# Reshaping a nanobody against a YlxR domain protein

A cysteine near the end of a helix marked this site, set among charged side chains and just ahead of a proline-containing loop. The target was a YlxR domain-containing protein from Chloroflexota, possibly just one domain of it, and the binder was a nanobody.

Target sequence: MMSPKHIPLRTCVQCRQVKPKRELVRVVRSPQGTVEVDERGKAAGRGAYLCRNRVCWERALAGDRLGHALEIKISATDRERLAEYSCRFPAVEQEPADREKGERAAALAES

Starting nanobody: QVQLQESGGGLVQAGGSLRLSCAASGSDPTELAMGWYRQAPGKQRELLASINREMEIDYADSVKDRFTISRDNAKNTVYLQINSLKPEDTAVYYCNSFVKLGGGPFRTYWGQGTQVTVSS

All structures and binding changes here were computed predictions, not experimental observations. Numbering runs sequentially along each chain, without an antibody scheme.

In the starting model, the nanobody's CDR1 lay against target Ala83, Glu84 and Cys87. CDR2 and CDR3 formed salt bridges to the target's glutamates, CDR3 also reached target Arg54 and Leu61, and the framework met the loop at target Pro90 and Ala91. Each round modified the working design, the best so far, and was compared with it. Substitutions always refer to the nanobody.

## Round 1: His98, Ile99, Asn108

Histidine in place of Phe98, isoleucine in place of Val99 and asparagine in place of Thr108 were strongly disfavored by the calculation. In CDR3, Phe98 had covered target Arg54, Glu58, Ala83 and Cys87, while Thr108 hydrogen-bonded to Glu58 and Val99 had no steady partner. A more polar ring may have suited that patch poorly, but no reliable complex emerged to show it.

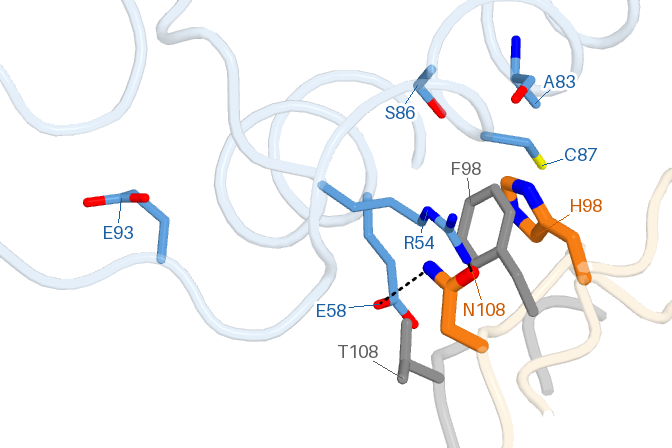
His98 and Asn108 near target Arg54, Glu58 and Cys87, with old side chains gray, new ones orange and target residues blue. Here and below, any dashes link polar atoms that lie close in one sampled model; the discussion ignores those that don't recur across predictions.

## Round 2: Gln53, Glu58, Gln107

The calculation strongly disfavored glutamine in place of Arg53, glutamate in place of Asp58 and glutamine in place of Arg107. Arg53 in CDR2 had formed salt bridges with target Glu80 and Glu84, which neutral glutamine cannot reproduce. The other two had only grazed the target. The variant's placement was uncertain, leaving lost charge as one possible cause.

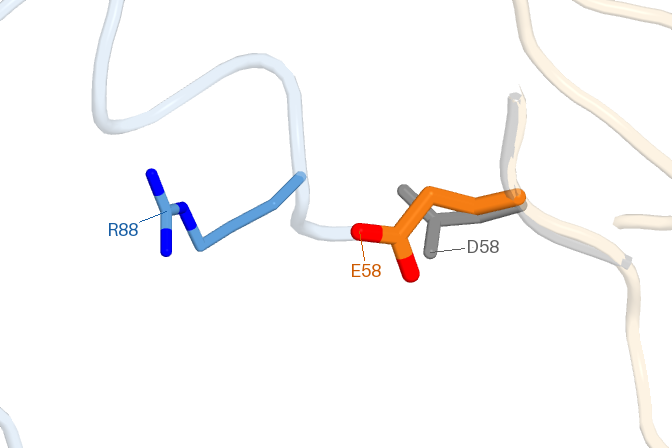
The nanobody's Glu58 beside target Arg88, overlaid on the earlier pose.

## Round 3: Ile32, Tyr53, Tyr100, Tyr108

Isoleucine in place of Leu32, with tyrosine in place of Arg53, Lys100 and Thr108, was heavily disfavored. No dependable pose was found. Arg53 and Lys100 had both paired with target Glu80, so the set traded complementary charges for bulky neutral rings.

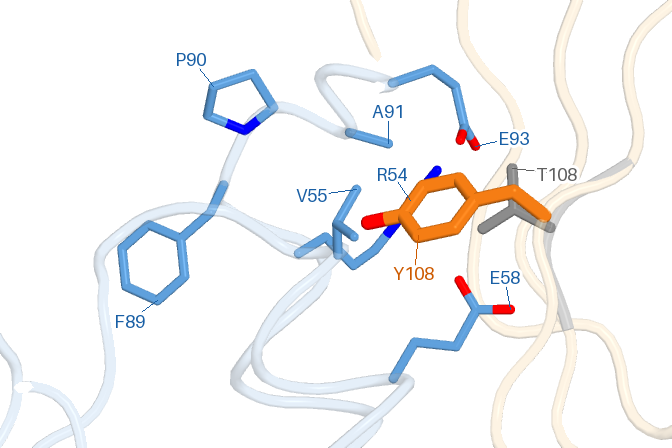
Tyr108 near target Arg54, Glu58 and Ala91, overlaid on the earlier pose.

## Round 4: Asn58, Trp104, Asn108

Asparagine in place of Asp58, tryptophan in place of Gly104 and asparagine in place of Thr108 were favored by the calculation, and this became the working design. Gly104 in CDR3 had made no steady contact, whereas tryptophan lay against target Arg79 and Glu80, whose carbon stems can support a broad ring. Asn108 kept the hydrogen bonding to target Glu58 and added target Arg54, as suits an amide that both donates and accepts. Asn58 still only brushed target Arg88.

Nearby, the nanobody's Arg107 gained a salt bridge to target Glu58 and Pro105 met target Ala62, while Phe106 left target Leu61 and Arg79. The gain belonged to the set as a whole.

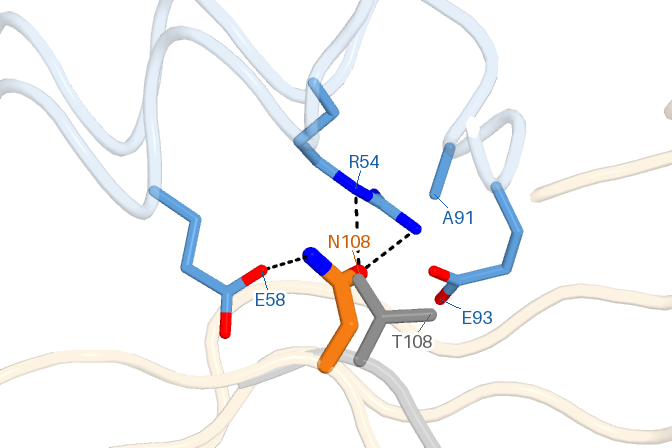
Asn108 with target Arg54, Glu58 and Ala91.

## Round 5: Ile53, Ser58, Leu98

With isoleucine in place of Arg53, serine in place of Asn58 and leucine in place of Phe98, the design was strongly disfavored. It lost both a positive charge near the target's glutamates and a flat aromatic face. Without a trustworthy pose, these effects could not be separated.

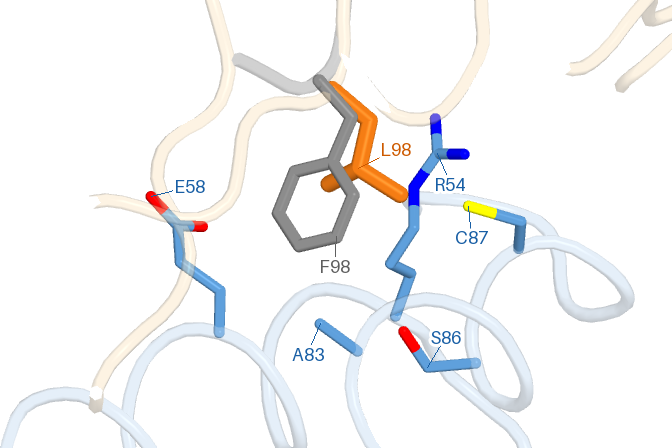
Leu98 near target Arg54, Glu58 and Cys87, overlaid on the earlier pose.

## Round 6: Tyr32, Glu104, Tyr108

Tyrosine in place of Leu32, glutamate in place of Trp104 and tyrosine in place of Asn108 were sharply disfavored, and the complex was left undefined. Leu32 had rested on target Ala83, Glu84 and Cys87, perhaps too closely to admit a ring. Glu104 also put a negative charge where tryptophan had lain against target Glu80.

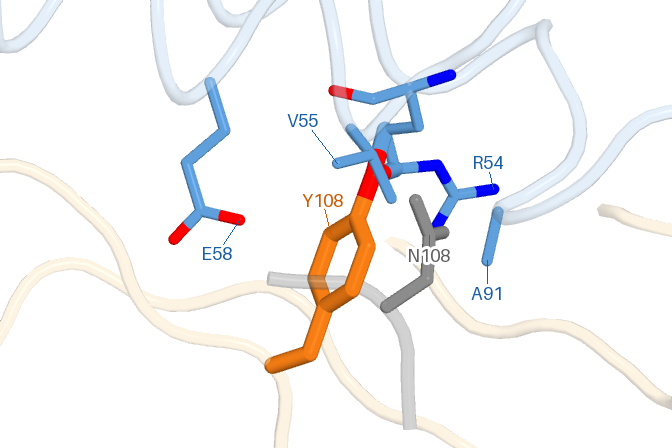
Tyr108 with target Arg54, Val55, Glu58 and Ala91.

## Round 7: Ile32, Ile99

The calculation strongly disfavored isoleucine in place of both Leu32 and Val99. These were conservative substitutions, and Val99 had no steady target partner. No convincing pose remained, and the earlier contacts did not explain so large a drop.

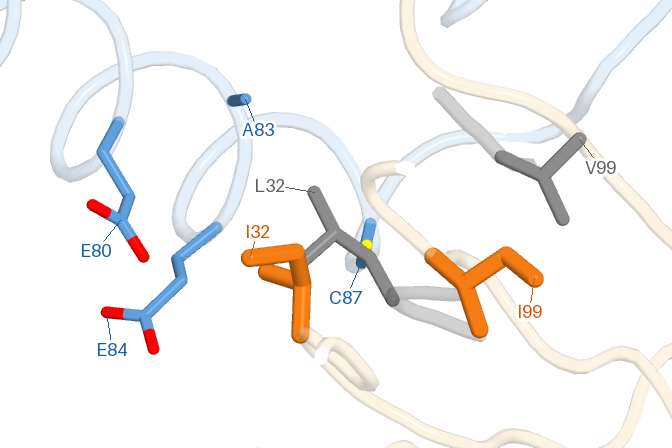
The Ile32 and Ile99 substitutions with target Ala83, Glu84 and Cys87.

## Round 8: Asp50, Leu96, Phe104, Arg108

Aspartate in place of Ser50, leucine in place of Asn96, phenylalanine in place of Trp104 and arginine in place of Asn108 were heavily disfavored. Both asparagines had hydrogen-bonded to target Arg54. Leucine's side chain cannot do so, and arginine brings a like charge, which may explain why no secure placement emerged.

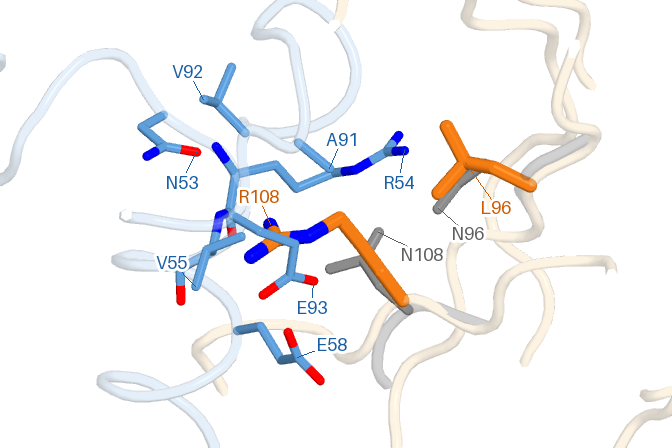
Arg108 and Leu96 near target Arg54 and Glu58, overlaid on the earlier pose.

## Round 9: Gly32, Met33

Glycine in place of Leu32 and methionine in place of Ala33 were strongly disfavored by the calculation. In CDR1, the pair stripped away one packing side chain and lengthened its neighbor, which already touched target Cys87. Crowding was plausible, though the pose was too uncertain to confirm it.

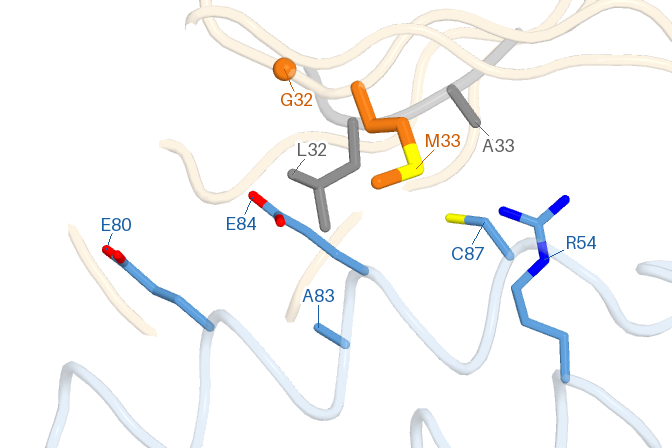
Gly32 and Met33 with target Ala83, Glu84 and Cys87.

## Round 10: Ile32, Gly33, Lys107, His108

A set with isoleucine in place of Leu32, glycine in place of Ala33, lysine in place of Arg107 and histidine in place of Asn108 was strongly disfavored. It altered the packing at target Cys87 together with the salt bridge and hydrogen bonds at target Glu58. No credible complex showed which mattered.

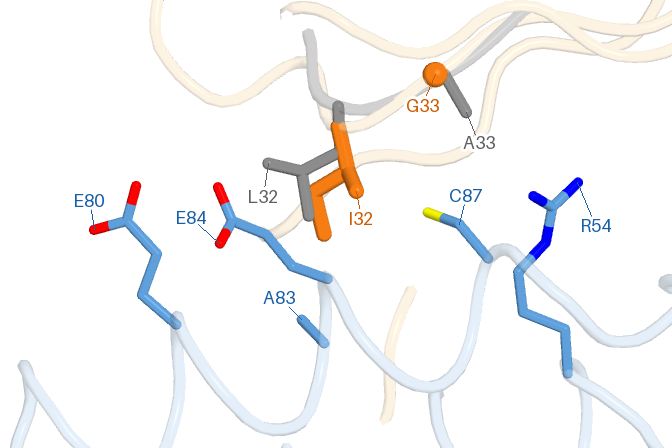
Ile32 and Gly33 near target Ala83, Glu84 and Cys87, overlaid on the earlier pose.

## Round 11: Lys30, Thr52, Arg54, Lys105

The calculation favored lysine in place of Thr30, threonine in place of Asn52, arginine in place of Glu54 and lysine in place of Pro105, and all were carried forward. The nanobody's Glu54 in CDR2 had lacked a steady partner, but arginine there packed against target Glu84 and formed a salt bridge with it. Lys30 and Thr52 lightly touched target Glu80 and Glu84, respectively, while Lys105 gave up proline's contact with target Ala62.

The pose shifted. Framework Leu47 gained target Arg88 and Phe89, and Asn58 settled against Arg88, while Leu32 loosened from target Ala83 and Glu84. Added positive charge probably suited this acidic helix, although no substitution was tested alone.

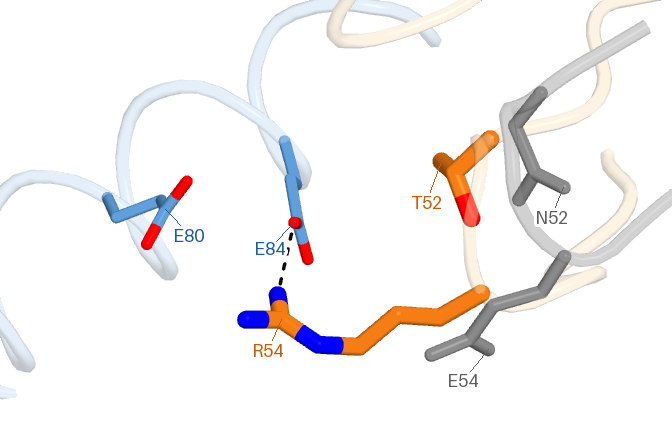
The nanobody's Arg54 and Thr52 with target Glu80 and Glu84.

## Round 12: Gln58, His106

Glutamine in place of Asn58 and histidine in place of Phe106 were strongly disfavored, even though Gln58 added a hydrogen bond to target Arg88. Phe106 had by now been packing against target Glu58, Leu61 and Ala83. Histidine lost Leu61 and scarcely reached the others, and Asn108 lost its bond to Glu58. This largely nonpolar patch seemed to prefer a hydrophobic ring.

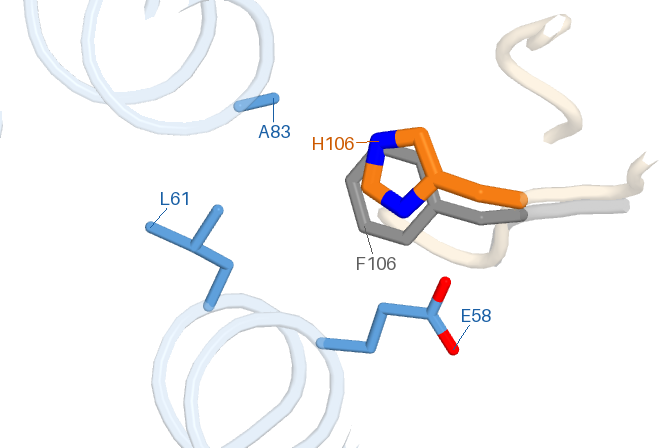
His106 with target Glu58, Leu61 and Ala83.

## Round 13: Leu106, Tyr108

Leucine in place of Phe106 and tyrosine in place of Asn108 were disfavored by the calculation. Leucine kept target Glu58 and Leu61 but fell short of Ala83. Tyrosine still bonded to Glu58 and packed against target Arg54 and Ala91, but lost the hydrogen bond to Arg54. The nanobody's Phe98 also left Glu58, so the new packing apparently did not offset the losses.

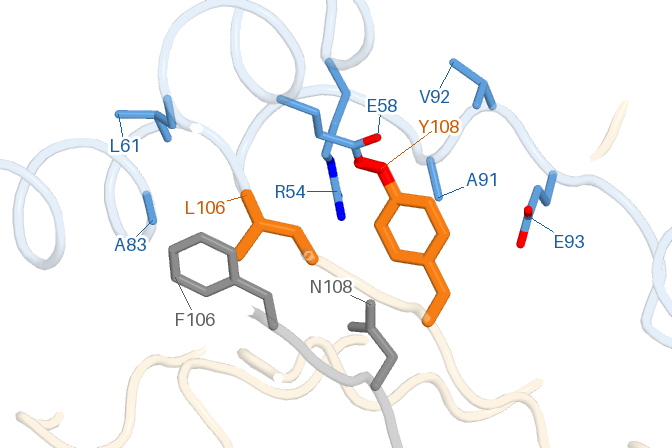
Tyr108 and Leu106 with target Arg54, Glu58, Leu61 and Ala83.

## Round 14: Ile32, Val50, Tyr52

Isoleucine in place of Leu32, valine in place of Ser50 and tyrosine in place of Thr52 were sharply disfavored and gave no reliable pose. Ser50 had skimmed target Cys87 and Arg88, and Thr52 target Glu84. Such light contact need not have meant there was room for larger side chains.

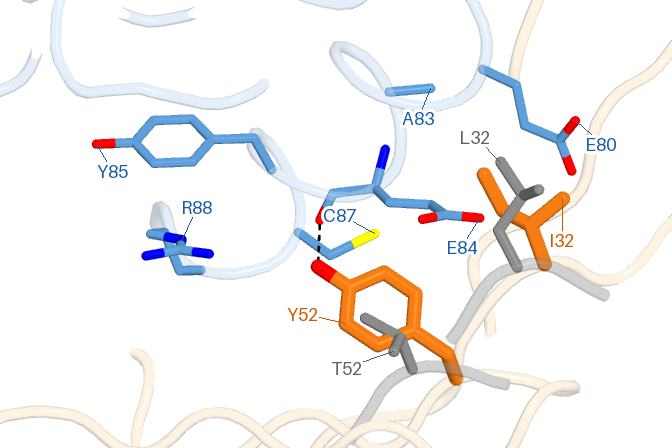
Tyr52 and Ile32 with target Ala83, Glu84, Cys87 and Arg88.

## Round 15: Ile32, Gly33

Isoleucine in place of Leu32 and glycine in place of Ala33 were favored by the calculation and entered the working design. Leucine had been only grazing target Glu80 and Ala83, whereas isoleucine packed against Ala83 and Glu84. Glycine largely gave up alanine's contact with target Cys87, but the nanobody's Thr52 now packed there and Ser50 hydrogen-bonded to the cysteine's backbone.

Removing the methyl group may have let CDR2 settle closer. The same pair had been part of the disfavored set in round 10, so its companions or the earlier background evidently mattered.

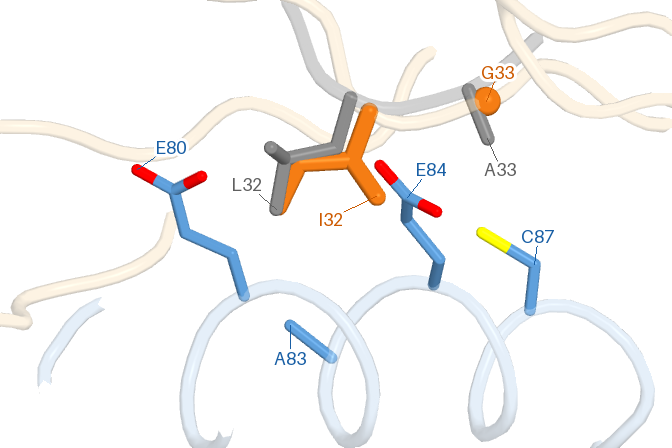
Ile32 and Gly33 with target Ala83, Glu84 and Cys87.

## Round 16: Lys56, Trp98, Phe104, Leu106

The calculation heavily disfavored lysine in place of Glu56, tryptophan in place of Phe98, phenylalanine in place of Trp104 and leucine in place of Phe106. The set resized CDR3's aromatic contacts, including the tryptophan against target Ala76, Arg79 and Glu80, and put a positive charge near target Arg88. With the placement unresolved, no single cause stood out.

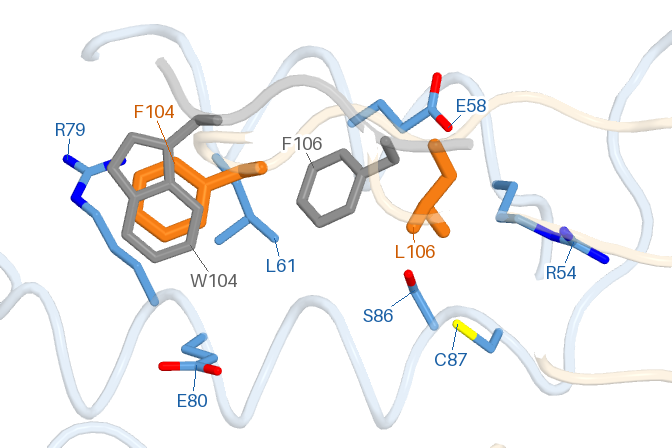
Phe104 and Leu106 with target Glu58, Leu61, Arg79 and Glu80.

## Round 17: Ser53, Tyr108

Serine in place of Arg53 and tyrosine in place of Asn108 were disfavored. Arg53 now only brushed target Glu84, as did serine. The pose moved, bringing the nanobody's Arg54 against target Arg81. Tyrosine again exchanged the hydrogen bond to target Arg54 for packing, suggesting that the small amide fitted better.

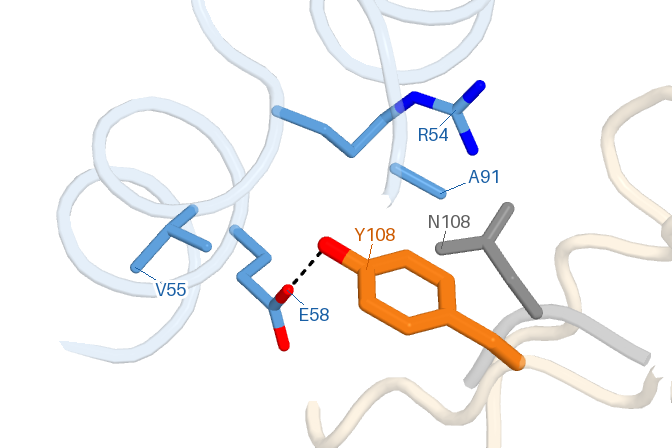
Tyr108 near target Arg54, Glu58 and Ala91.

## Round 18: His98, Asp104

Histidine in place of Phe98 and aspartate in place of Trp104 were strongly disfavored by the calculation, despite new polar contacts. His98 packed against target Arg54 and Cys87 and hydrogen-bonded to target Glu58, while the nanobody's Asn96 bonded to Arg54. Asp104 formed a salt bridge with target Arg79 but lost tryptophan's packing across Ala76, Arg79 and Glu80. An exposed ion pair was probably poor compensation for that buried surface.

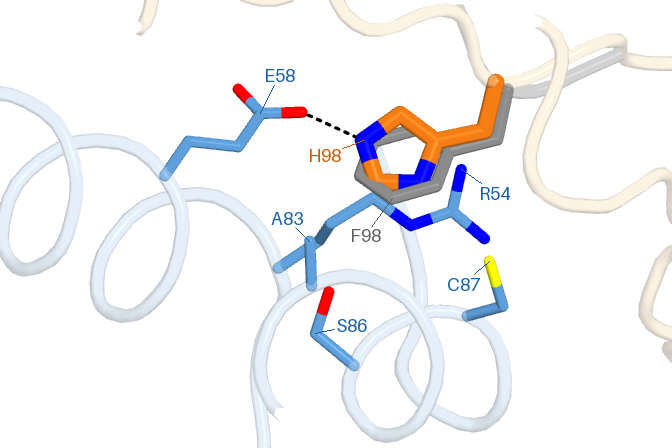
His98 with target Arg54, Glu58, Ala83 and Cys87.

## The final design and the target's preferences

The best design was that of round 15, which also carried the substitutions of rounds 4 and 11. The calculation strongly favored it over the start and predicted its interface with confidence.

Final nanobody: QVQLQESGGGLVQAGGSLRLSCAASGSDPKEIGMGWYRQAPGKQRELLASITRRMEINYADSVKDRFTISRDNAKNTVYLQINSLKPEDTAVYYCNSFVKLGGWKFRNYWGQGTQVTVSS

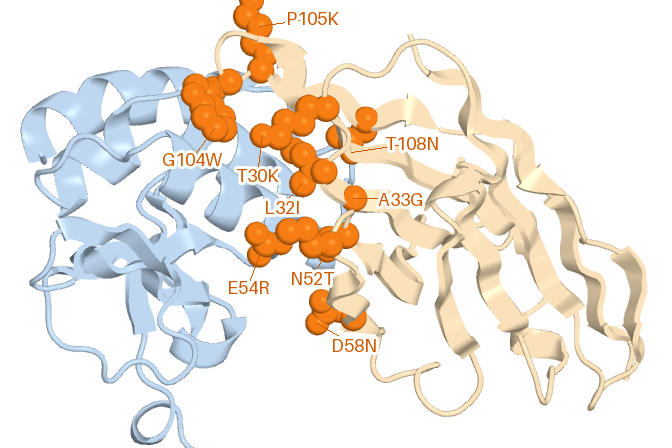
The final complex, with the target pale blue, the nanobody pale orange and side chains differing from the start as orange spheres.

In CDR3, the predictions favored aromatic packing: Phe98 on target Arg54 and Glu58, Trp104 on target Ala76, Arg79 and Glu80, and Phe106 on target Glu58, Leu61 and Ala83. Beside them, the small amide of Asn108 bridged target Arg54 and Glu58.

Along the helix bearing the cysteine, they favored a positive charge at nanobody position 54 for target Glu84, branched Ile32 paired with Gly33, and small hydroxyl-bearing Ser50 and Thr52 at target Cys87. The nanobody's Asn58 rested on target Arg88, while framework Tyr37 and Leu47 held the adjoining loop.

Since substitutions always came in groups, the warnings for individual positions remain inferences. The predictions argued against acids at nanobody position 104, histidine or leucine in place of the CDR3 phenylalanines, bulky residues at 108, removal of Arg53, and larger side chains facing target Cys87.